# Reading a three-helix binder against a phage-like YorD domain

## The target and its site

The target was a YorD domain-containing protein from Paenibacillus, related to one from bacteriophage SP-beta; the chain used here may be only one domain of it.

Target sequence: MDLYLAIKHIFPSVQVDKDFVLLDKSDGKGPYIAVWNLDAPRPTEEELQAAWEACLEAEANKPPAEPDELEQLRKELADTKAALEDANGKLKTAGEETTNVQLALAEMYEQLLALKEGNPNG

The binder was a 70-residue minibinder made of three helices.

Starting design: SAARARRYLIRVLQRMIAAPPKAHLSPEEERARRFIERLLREVTSPDEREIVEEIHETFLQILRMRAEAQ

Predicted starting complex, target first:
Amino acid sequence: MDLYLAIKHIFPSVQVDKDFVLLDKSDGKGPYIAVWNLDAPRPTEEELQAAWEACLEAEANKPPAEPDELEQLRKELADTKAALEDANGKLKTAGEETTNVQLALAEMYEQLLALKEGNPNG
Amino acid sequence: SAARARRYLIRVLQRMIAAPPKAHLSPEEERARRFIERLLREVTSPDEREIVEEIHETFLQILRMRAEAQ
């Protein structure tokens, strides 16, 4: 979410660093509202998300992306699909290992029951 | 240009792939789903439609991966 654009959507006339302050802790979580100086209530998270979605819809209705922008999007999406293929492969491998462990545990449990009963009829 | 919205959606997909598989969509992921579906109905440029279709297909593939992880 672009917090500045979300706030500007709700309050088109507000000025950053005057009516509100955004800070970023440089921790990868992005900016947050550090100061709110408007008389109006501070937007809730839900209001900010709705405003951001309205911004995205407005962006989607803009003229088509330039050819170089489309090329960059295609490359980013190809990288994303490759990451998904890698994640799927790792998940499938982990699932097979889990299944093998479950089968081994079931076999061990049956052996324990046989020992506990003292004289199982196989 | 319309590129910003598409780039945002690709970033959502990347976060979904990197995150631990969850049974439920987060509020952001659910909003992204609705936005992708709206774009599929409204986009007219063939090149942009192809990108949105790939985003949608990738989103569905991530959901299948999560379902299999349950």

The site ran along two target helices and the loop between them. One helix offered Trp52, Cys55 and Leu56 beside acidic Glu53, Glu57 and Glu59. The loop, Lys62 to Ala65, was rich in proline. The other helix carried a greasy stripe, Leu70, Leu73, Leu77, Leu84 and Leu91, flanked by the charges of Glu69, Arg74, Glu76 and Lys81. The binder's helices 1 and 3 lay along that stripe, while helix 2 faced the first target helix.

Everything here was computed: complexes were modelled, and binding was judged from those models, not measured at the bench.

## Across the three helices

Trial 1 combined Phe35Leu, Glu48Met and Ile51Leu. In helix 2, Phe35 had rested on target Leu56, Glu57 and Ala60. In helix 3, Glu48 had touched Pro64 and hydrogen-bonded to the backbone of Ala65, while Ile51 had covered Leu70, Leu73 and Arg74. The modelled interface came out about level with the parent sequence, which was kept. Leu35 no longer reached Ala60, Met48 moved onto Leu70, and Leu51 kept Leu73 and Arg74. One nonpolar side chain probably replaced another at positions 35 and 51 without much cost, though the trio hides any opposing effects.

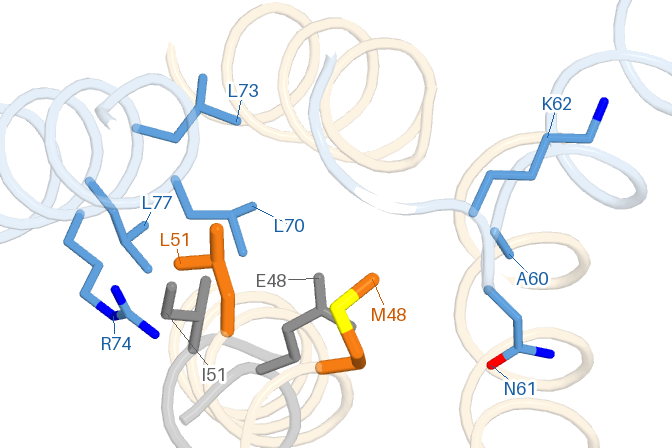
Close-up of Ile51Leu and Glu48Met, with the old side chains in gray, the new ones in orange and target residues including Leu70, Leu73, Arg74 and Leu77 in blue. Dashes in these pictures mark polar contacts in a single prediction; only those that persist from model to model count as bonds in the text.

Trial 2 combined Ala2Ile, Gln14Arg and Arg38Glu. Ala2, near the start of helix 1, had shared a backbone-to-backbone hydrogen bond with Pro63. Gln14, further along that helix, had hydrogen-bonded to Thr80, and Arg38 in helix 2 had formed a salt bridge with target Glu57. This version was a far poorer predicted binder, and the parent sequence stood. The model could not place the complex reliably, so no new contacts can be read. Glu38 would put negative charge near Glu57, a plausible source of repulsion, but the three changes were never separated.

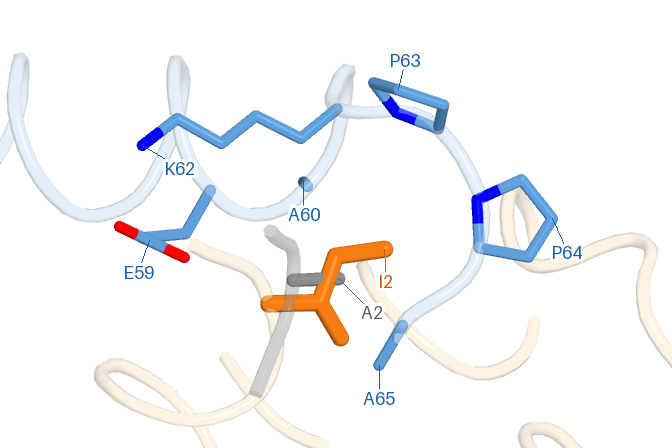
Close-up of Ala2Ile, with target residues Glu59, Ala60, Lys62, Pro63, Pro64 and Ala65.

Trial 3 made one change, Arg6Leu, in helix 1. Arg6 had lain against Leu73 with the nonpolar part of its chain. The new version was predicted to bind more tightly and became the parent sequence. Leu6 touched the same Leu73, and Ser1 exchanged its hydrogen bond to Glu69 for backbone-to-backbone ones with Glu59 and Pro63. The likely reason is simple: an uncharged, greasy side chain suits a leucine better than a charged one.

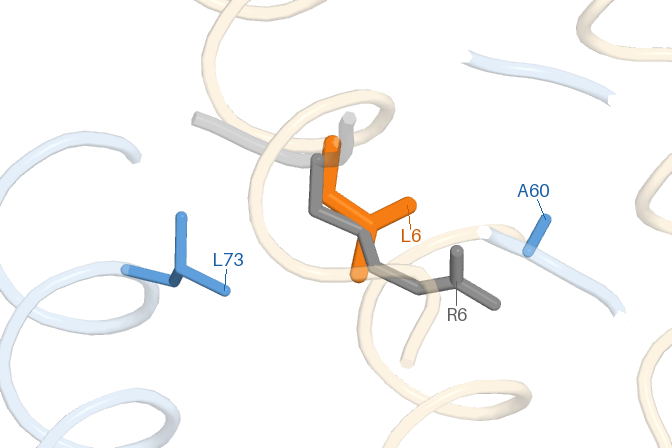
Close-up of Arg6Leu, with target residues Ala60 and Leu73.

## The charged side of helix 1

Trial 4 tested Ile10Arg. Ile10 had rested on Glu76 and Leu77. Predicted binding was weaker, so the change was dropped. Yet Arg10 kept both neighbours and added a salt bridge with Glu76 and a hydrogen bond to Thr80. Elsewhere, Ala69 lost its touch on Leu91. The contacts at position 10 looked richer, and they do not explain the result.

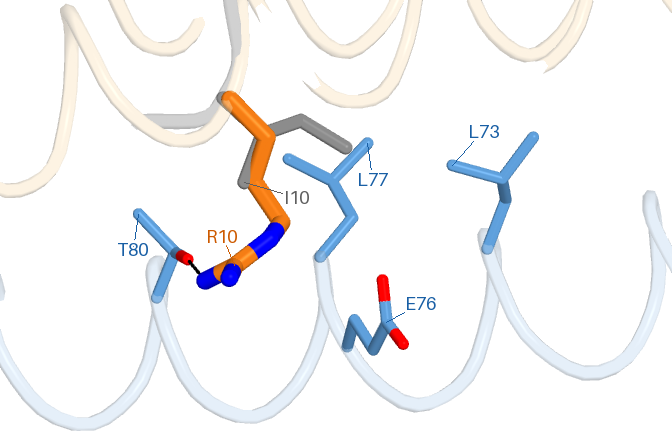
Close-up of Ile10Arg, with target residues Leu73, Glu76, Leu77 and Thr80.

Trial 5 tested Arg4Leu, one turn from the start of helix 1. Arg4 had paired with acidic Glu59. The prediction barely moved, and the parent sequence was retained. Leu4 found no lasting contact with the target, and Tyr8 lost both its hydrogen bond to Gln49 and its contact with Leu56. Since so little changed in the prediction, the Arg4 salt bridge was probably worth little in this setting.

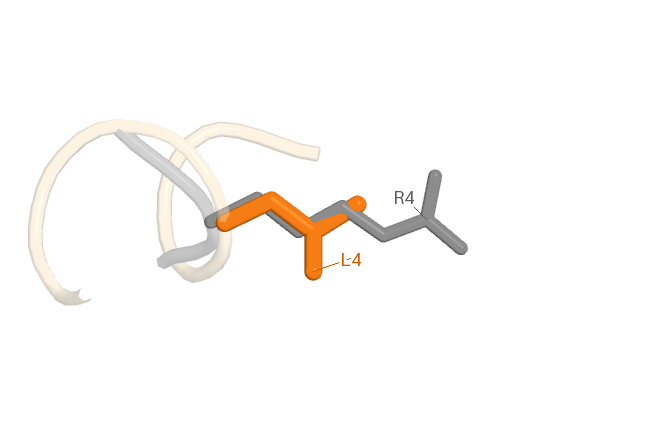
Close-up of Arg4Leu, with the old binder laid onto the new pose and no target residue close enough to be drawn.

## The binder's first residues and the loop

Trial 6 tested Ser1Ala. Ser1 had made backbone-to-backbone hydrogen bonds with Glu59 and Pro63 and had sat against Pro64 and Ala65. The change came out even with the parent sequence, which was not replaced. Ala1 merely grazed that part of the loop. Meanwhile the binder's Glu28 gained a hydrogen bond to the backbone of target Met1, and Arg31 gained one to Gln49. These gains may have offset the losses at the binder's start.

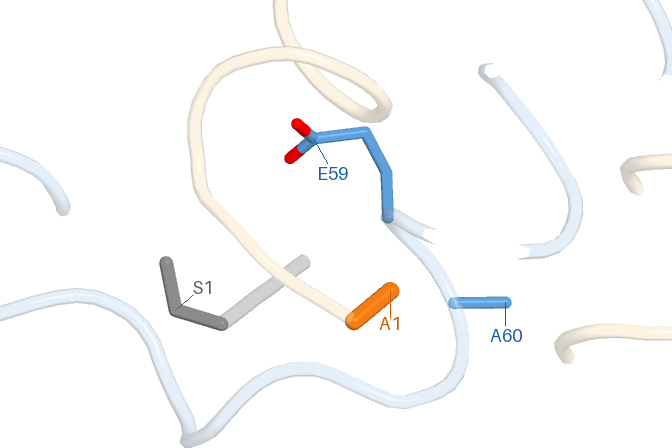
Close-up of Ser1Ala, with the old binder laid onto the new pose and target residues Glu59 and Ala60.

Trial 7 tested Ala5Gly. Ala5 had touched Leu56 from helix 1. No real difference was predicted, and the parent sequence carried on. Gly5 only brushed Leu56, while Arg4 moved onto that leucine and Arg38 onto target Glu57. Alanine's side chain is a single methyl group, so there was probably little to lose.

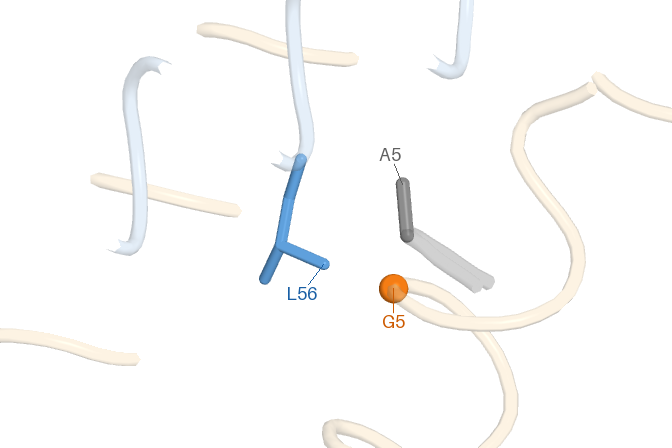
Close-up of Ala5Gly, with target residue Leu56.

Trial 8 combined Phe35Met, Ser45His and Asp47Gly. Phe35 had covered Leu56 and target Glu57; Ser45, in the loop before helix 3, had touched Pro64; Asp47 had rested on Leu70 and formed a salt bridge with Arg74. The modelled interface neither improved nor deteriorated appreciably, and the parent sequence held. Met35 leaned on Glu53 and Glu57 of the target instead of Leu56. His45 still met Pro64, but Gly47, with no side chain to offer a charge, only skimmed Leu70 and Arg74. Any separate gains and losses remain hidden.

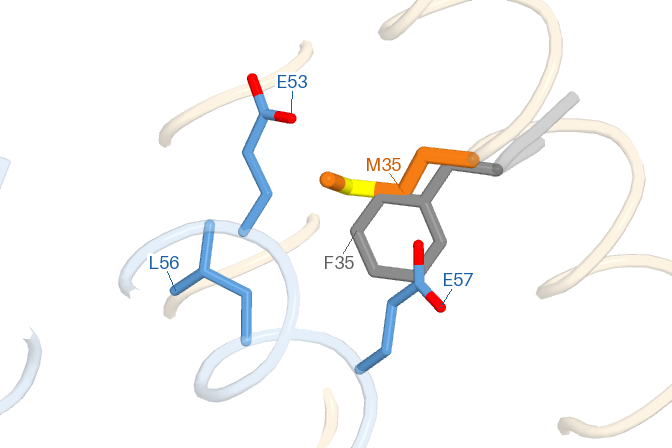
Close-up of Phe35Met, with target residues Glu53, Leu56 and Glu57.

Trial 9 tested Ala3Ser. Ala3 had sat against Glu69. Its predicted binding was a near match for that of the parent sequence, which remained in place. Ser3 made only light contact with Ala65, Glu69 and Leu73. Both side chains are small, which probably explains why so little changed.

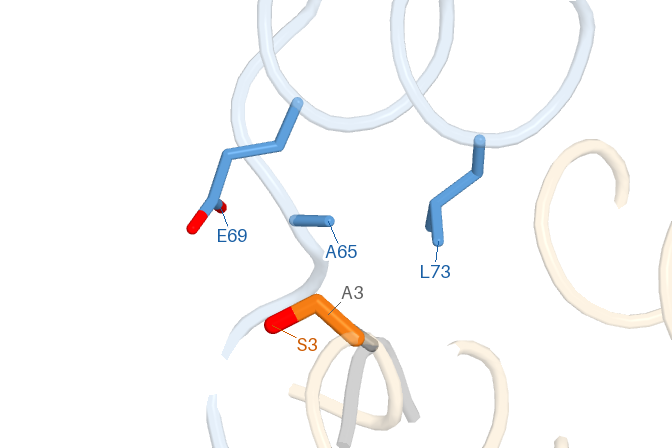
Close-up of Ala3Ser, with target residues Ala65, Glu69 and Leu73.

Trial 10 combined Ser1Arg, Arg11Lys and Ile51Leu. Ser1 still had its backbone bonds with Glu59 and Pro63, Arg11 formed a salt bridge with Glu76, and Ile51 covered Leu73 and Arg74. The trio came out behind in the prediction and was set aside. Arg1 hovered loosely near Glu59, Lys62, Pro63 and Glu69, Lys11 had no lasting partner, and Leu51 added Leu77 to its contacts. Positive charge beside Lys62 may have been unwelcome, but the lost Arg11 salt bridge could matter as much.

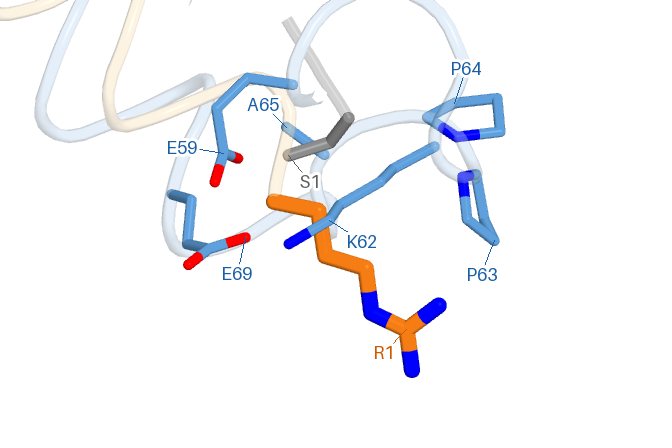
Close-up of Ser1Arg, with target residues Glu59, Lys62, Pro63, Pro64, Ala65 and Glu69.

Trial 11 combined Ser1Gln, Thr58Ser and Glu68Leu. Ser1 had the same loop contacts as before, Thr58 in helix 3 had only brushed Leu77, Lys81 and Leu84, and Glu68 had touched nothing steadily. This was a poorer predicted binder, and the parent sequence survived. Gln1 kept a hydrogen bond from its own backbone to Glu59, Ser58 no longer reached Leu77, and Leu68 just met Leu91. Tyr8 lost its bond to Gln49 and Ile17 its contact with Thr80. The weaker prediction may reflect this loosening along helix 1, but no single change can be blamed.

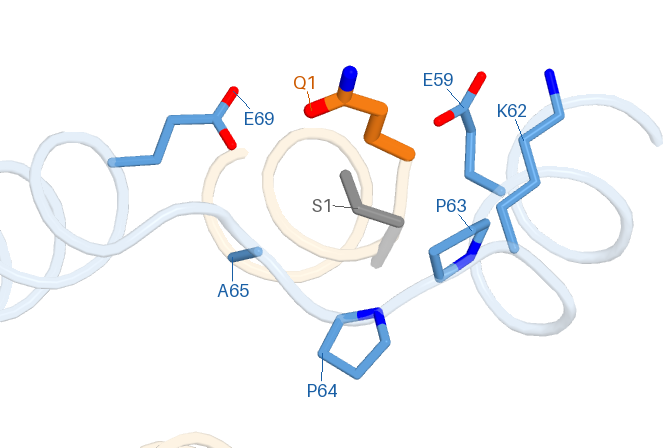
Close-up of Ser1Gln, with target residues Glu59, Lys62, Pro63, Pro64, Ala65 and Glu69.

## Positions 4, 10 and 45 together, then position 1

Trial 12 combined Arg4Leu, Ile10Arg and Ser45His. Arg4 had paired with Glu59, Ile10 had rested on Glu76 and Leu77, and Ser45 had touched Pro64. The modelled interface improved, and all three changes were carried forward. Leu4 now sat among Leu5, Trp52, Cys55, Leu56 and Glu59, a largely nonpolar setting that it had not reached when changed alone. Arg10 again bridged to Glu76 and hydrogen-bonded to Thr80, and His45 stayed on Pro64. Leu4's new surroundings probably helped, but the credit belongs to the set.

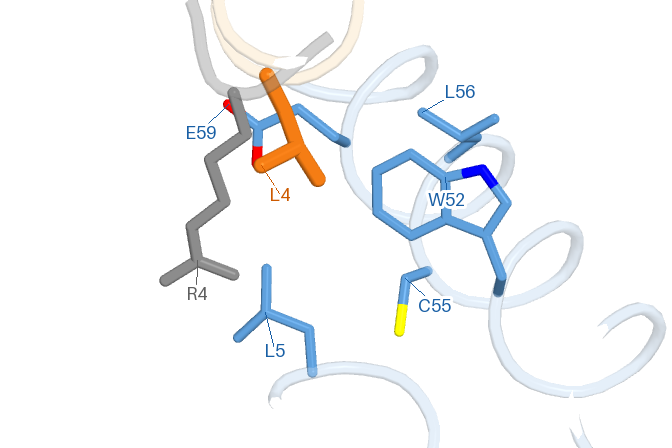
Close-up of Arg4Leu, with target residues Leu5, Trp52, Cys55, Leu56 and Glu59.

Trial 13 tested Ser1Trp. In the new parent sequence, Ser1 made backbone-to-backbone hydrogen bonds with Glu59 and Lys62 and also touched Pro64. Predicted binding was weaker, and serine stayed. Trp1 lay on Glu59 and Ala60 and took a backbone-to-backbone hydrogen bond with Ala65. However, Leu4 lost Cys55 and Leu56, and Arg7 lost its salt bridge with Glu69. The large ring system probably disturbed its neighbours more than it helped.

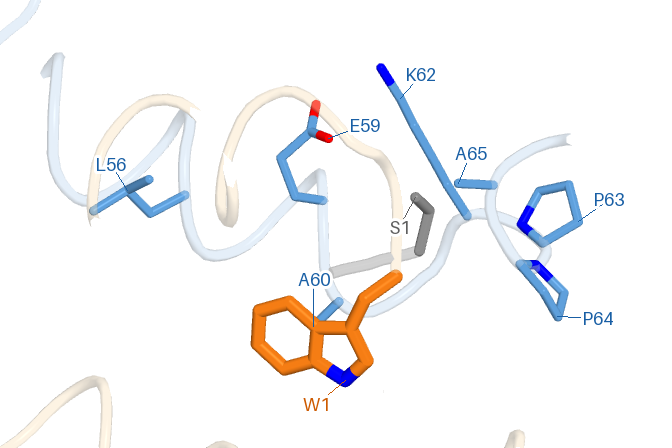
Close-up of Ser1Trp, with target residues Leu56, Glu59, Ala60, Lys62, Pro63, Pro64 and Ala65.

## The far side of helix 2, and helix 3

Trial 14 tested Arg34Ala in helix 2. Arg34 had no steady contact with the target. The change came out ahead in the prediction and joined the parent sequence. Ala34 did not touch the target either, so the contacts leave the gain unexplained.

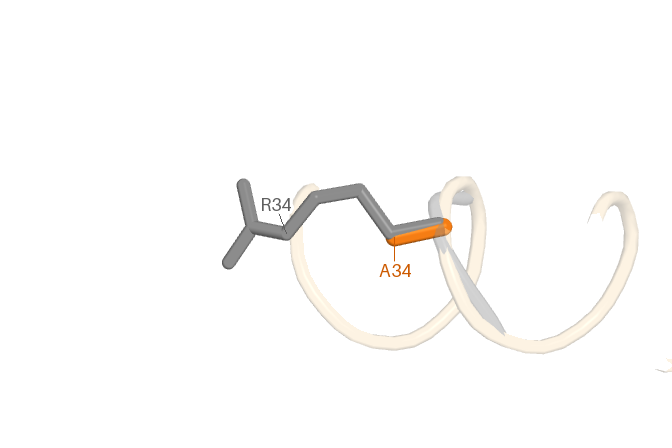
Close-up of Arg34Ala, with no target residue close enough to be drawn.

Trial 15 combined Ala5Leu, Phe35Leu and Glu48Phe. Ala5 had only brushed Leu56, Phe35 had rested on it, and Glu48 had touched Pro64 and Leu70 while hydrogen-bonding to the backbone of Ala65. The modelled interface deteriorated badly, and the trio was rejected. Leu5 and Leu35 both reached Trp52 and Leu56, and Phe48 kept Pro64 and Leu70 but lost the hydrogen bond. Ser1 lost its backbone-to-backbone bonds with Glu59 and Lys62. More greasy contact did not rescue the prediction; the added bulk may have shifted the binder's start, though the trio cannot be untangled.

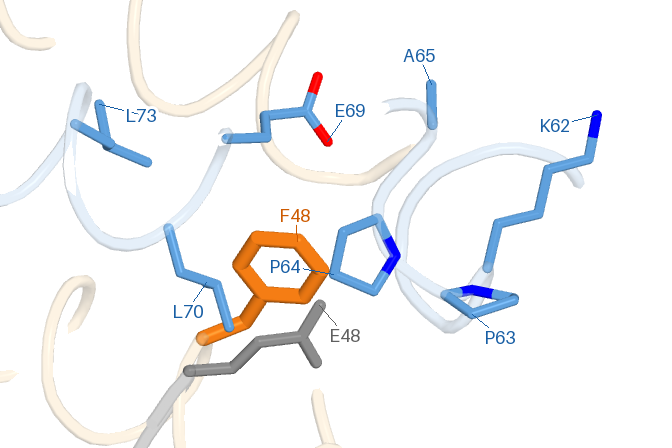
Close-up of Glu48Phe, with target residues including Pro63, Pro64, Ala65, Glu69, Leu70 and Leu73.

Trial 16 tested Glu54Lys in helix 3. Glu54 had rested on Leu77 and formed a salt bridge with Lys81. The change was predicted to bind much more weakly and was not kept. Lys54 still touched Leu77, but its partnership with Lys81 was gone. Two positive charges repel, which is the likeliest reason.

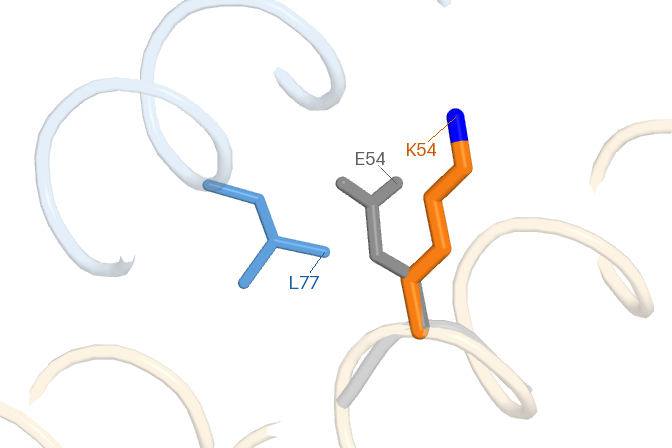
Close-up of Glu54Lys, with the old binder laid onto the new pose and target residue Leu77.

## What this target wants from a binder

The best design overall was the parent sequence left by trial 14. It carried Arg4Leu, Arg6Leu, Ile10Arg, Arg34Ala and Ser45His, and it was predicted to bind far more tightly than the starting design.

Final design: SAALALRYLRRVLQRMIAAPPKAHLSPEEERARAFIERLLREVTHPDEREIVEEIHETFLQILRMRAEAQ

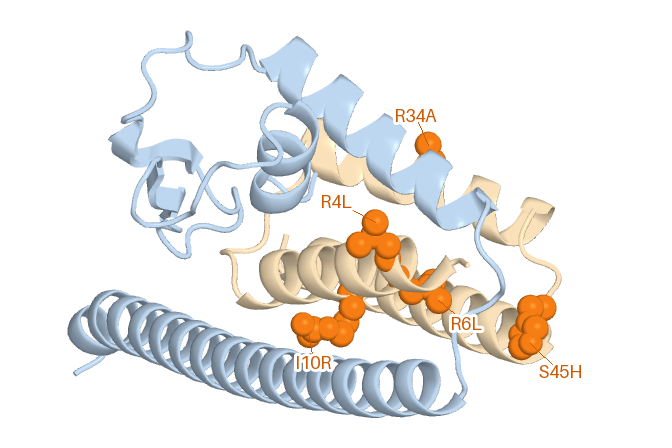
The whole final complex, with the target in pale blue, the binder in pale orange and the side chains that differ from the start as orange spheres.

The predictions favored a greasy side chain at position 6, against Leu73; this is the clearest gain, because the change was made alone. They also favored leucine at position 4, among Trp52, Cys55 and Leu56, but only alongside Arg10 and His45. Arginine at position 10 can pair with Glu76, yet it fell behind when introduced by itself, so its value seems to depend on its surroundings.

In helix 3, position 54 called for an acid facing Lys81, and reversing that charge was costly. Leucine in place of Ile51 appeared in one level trio and one weaker one, so there is no case for replacing the isoleucine. Position 35 accepted leucine or methionine within level trios, so a nonpolar residue there seems enough.

At position 1, small residues were the safer choice: alanine matched serine, tryptophan was worse, and arginine and glutamine appeared only in weaker combinations. Positions 3 and 5 tolerated small replacements. Added bulk at 5 and 48 came with a steep predicted loss, though only in company with Phe35Leu. Alanine at position 34 was favored for reasons the contacts do not show.

The broad advice from these predictions is to match grease with grease along the leucine stripe, set opposite charges against Lys81 and Glu76, keep the binder's first residue small, and avoid judging a change by its new contacts alone.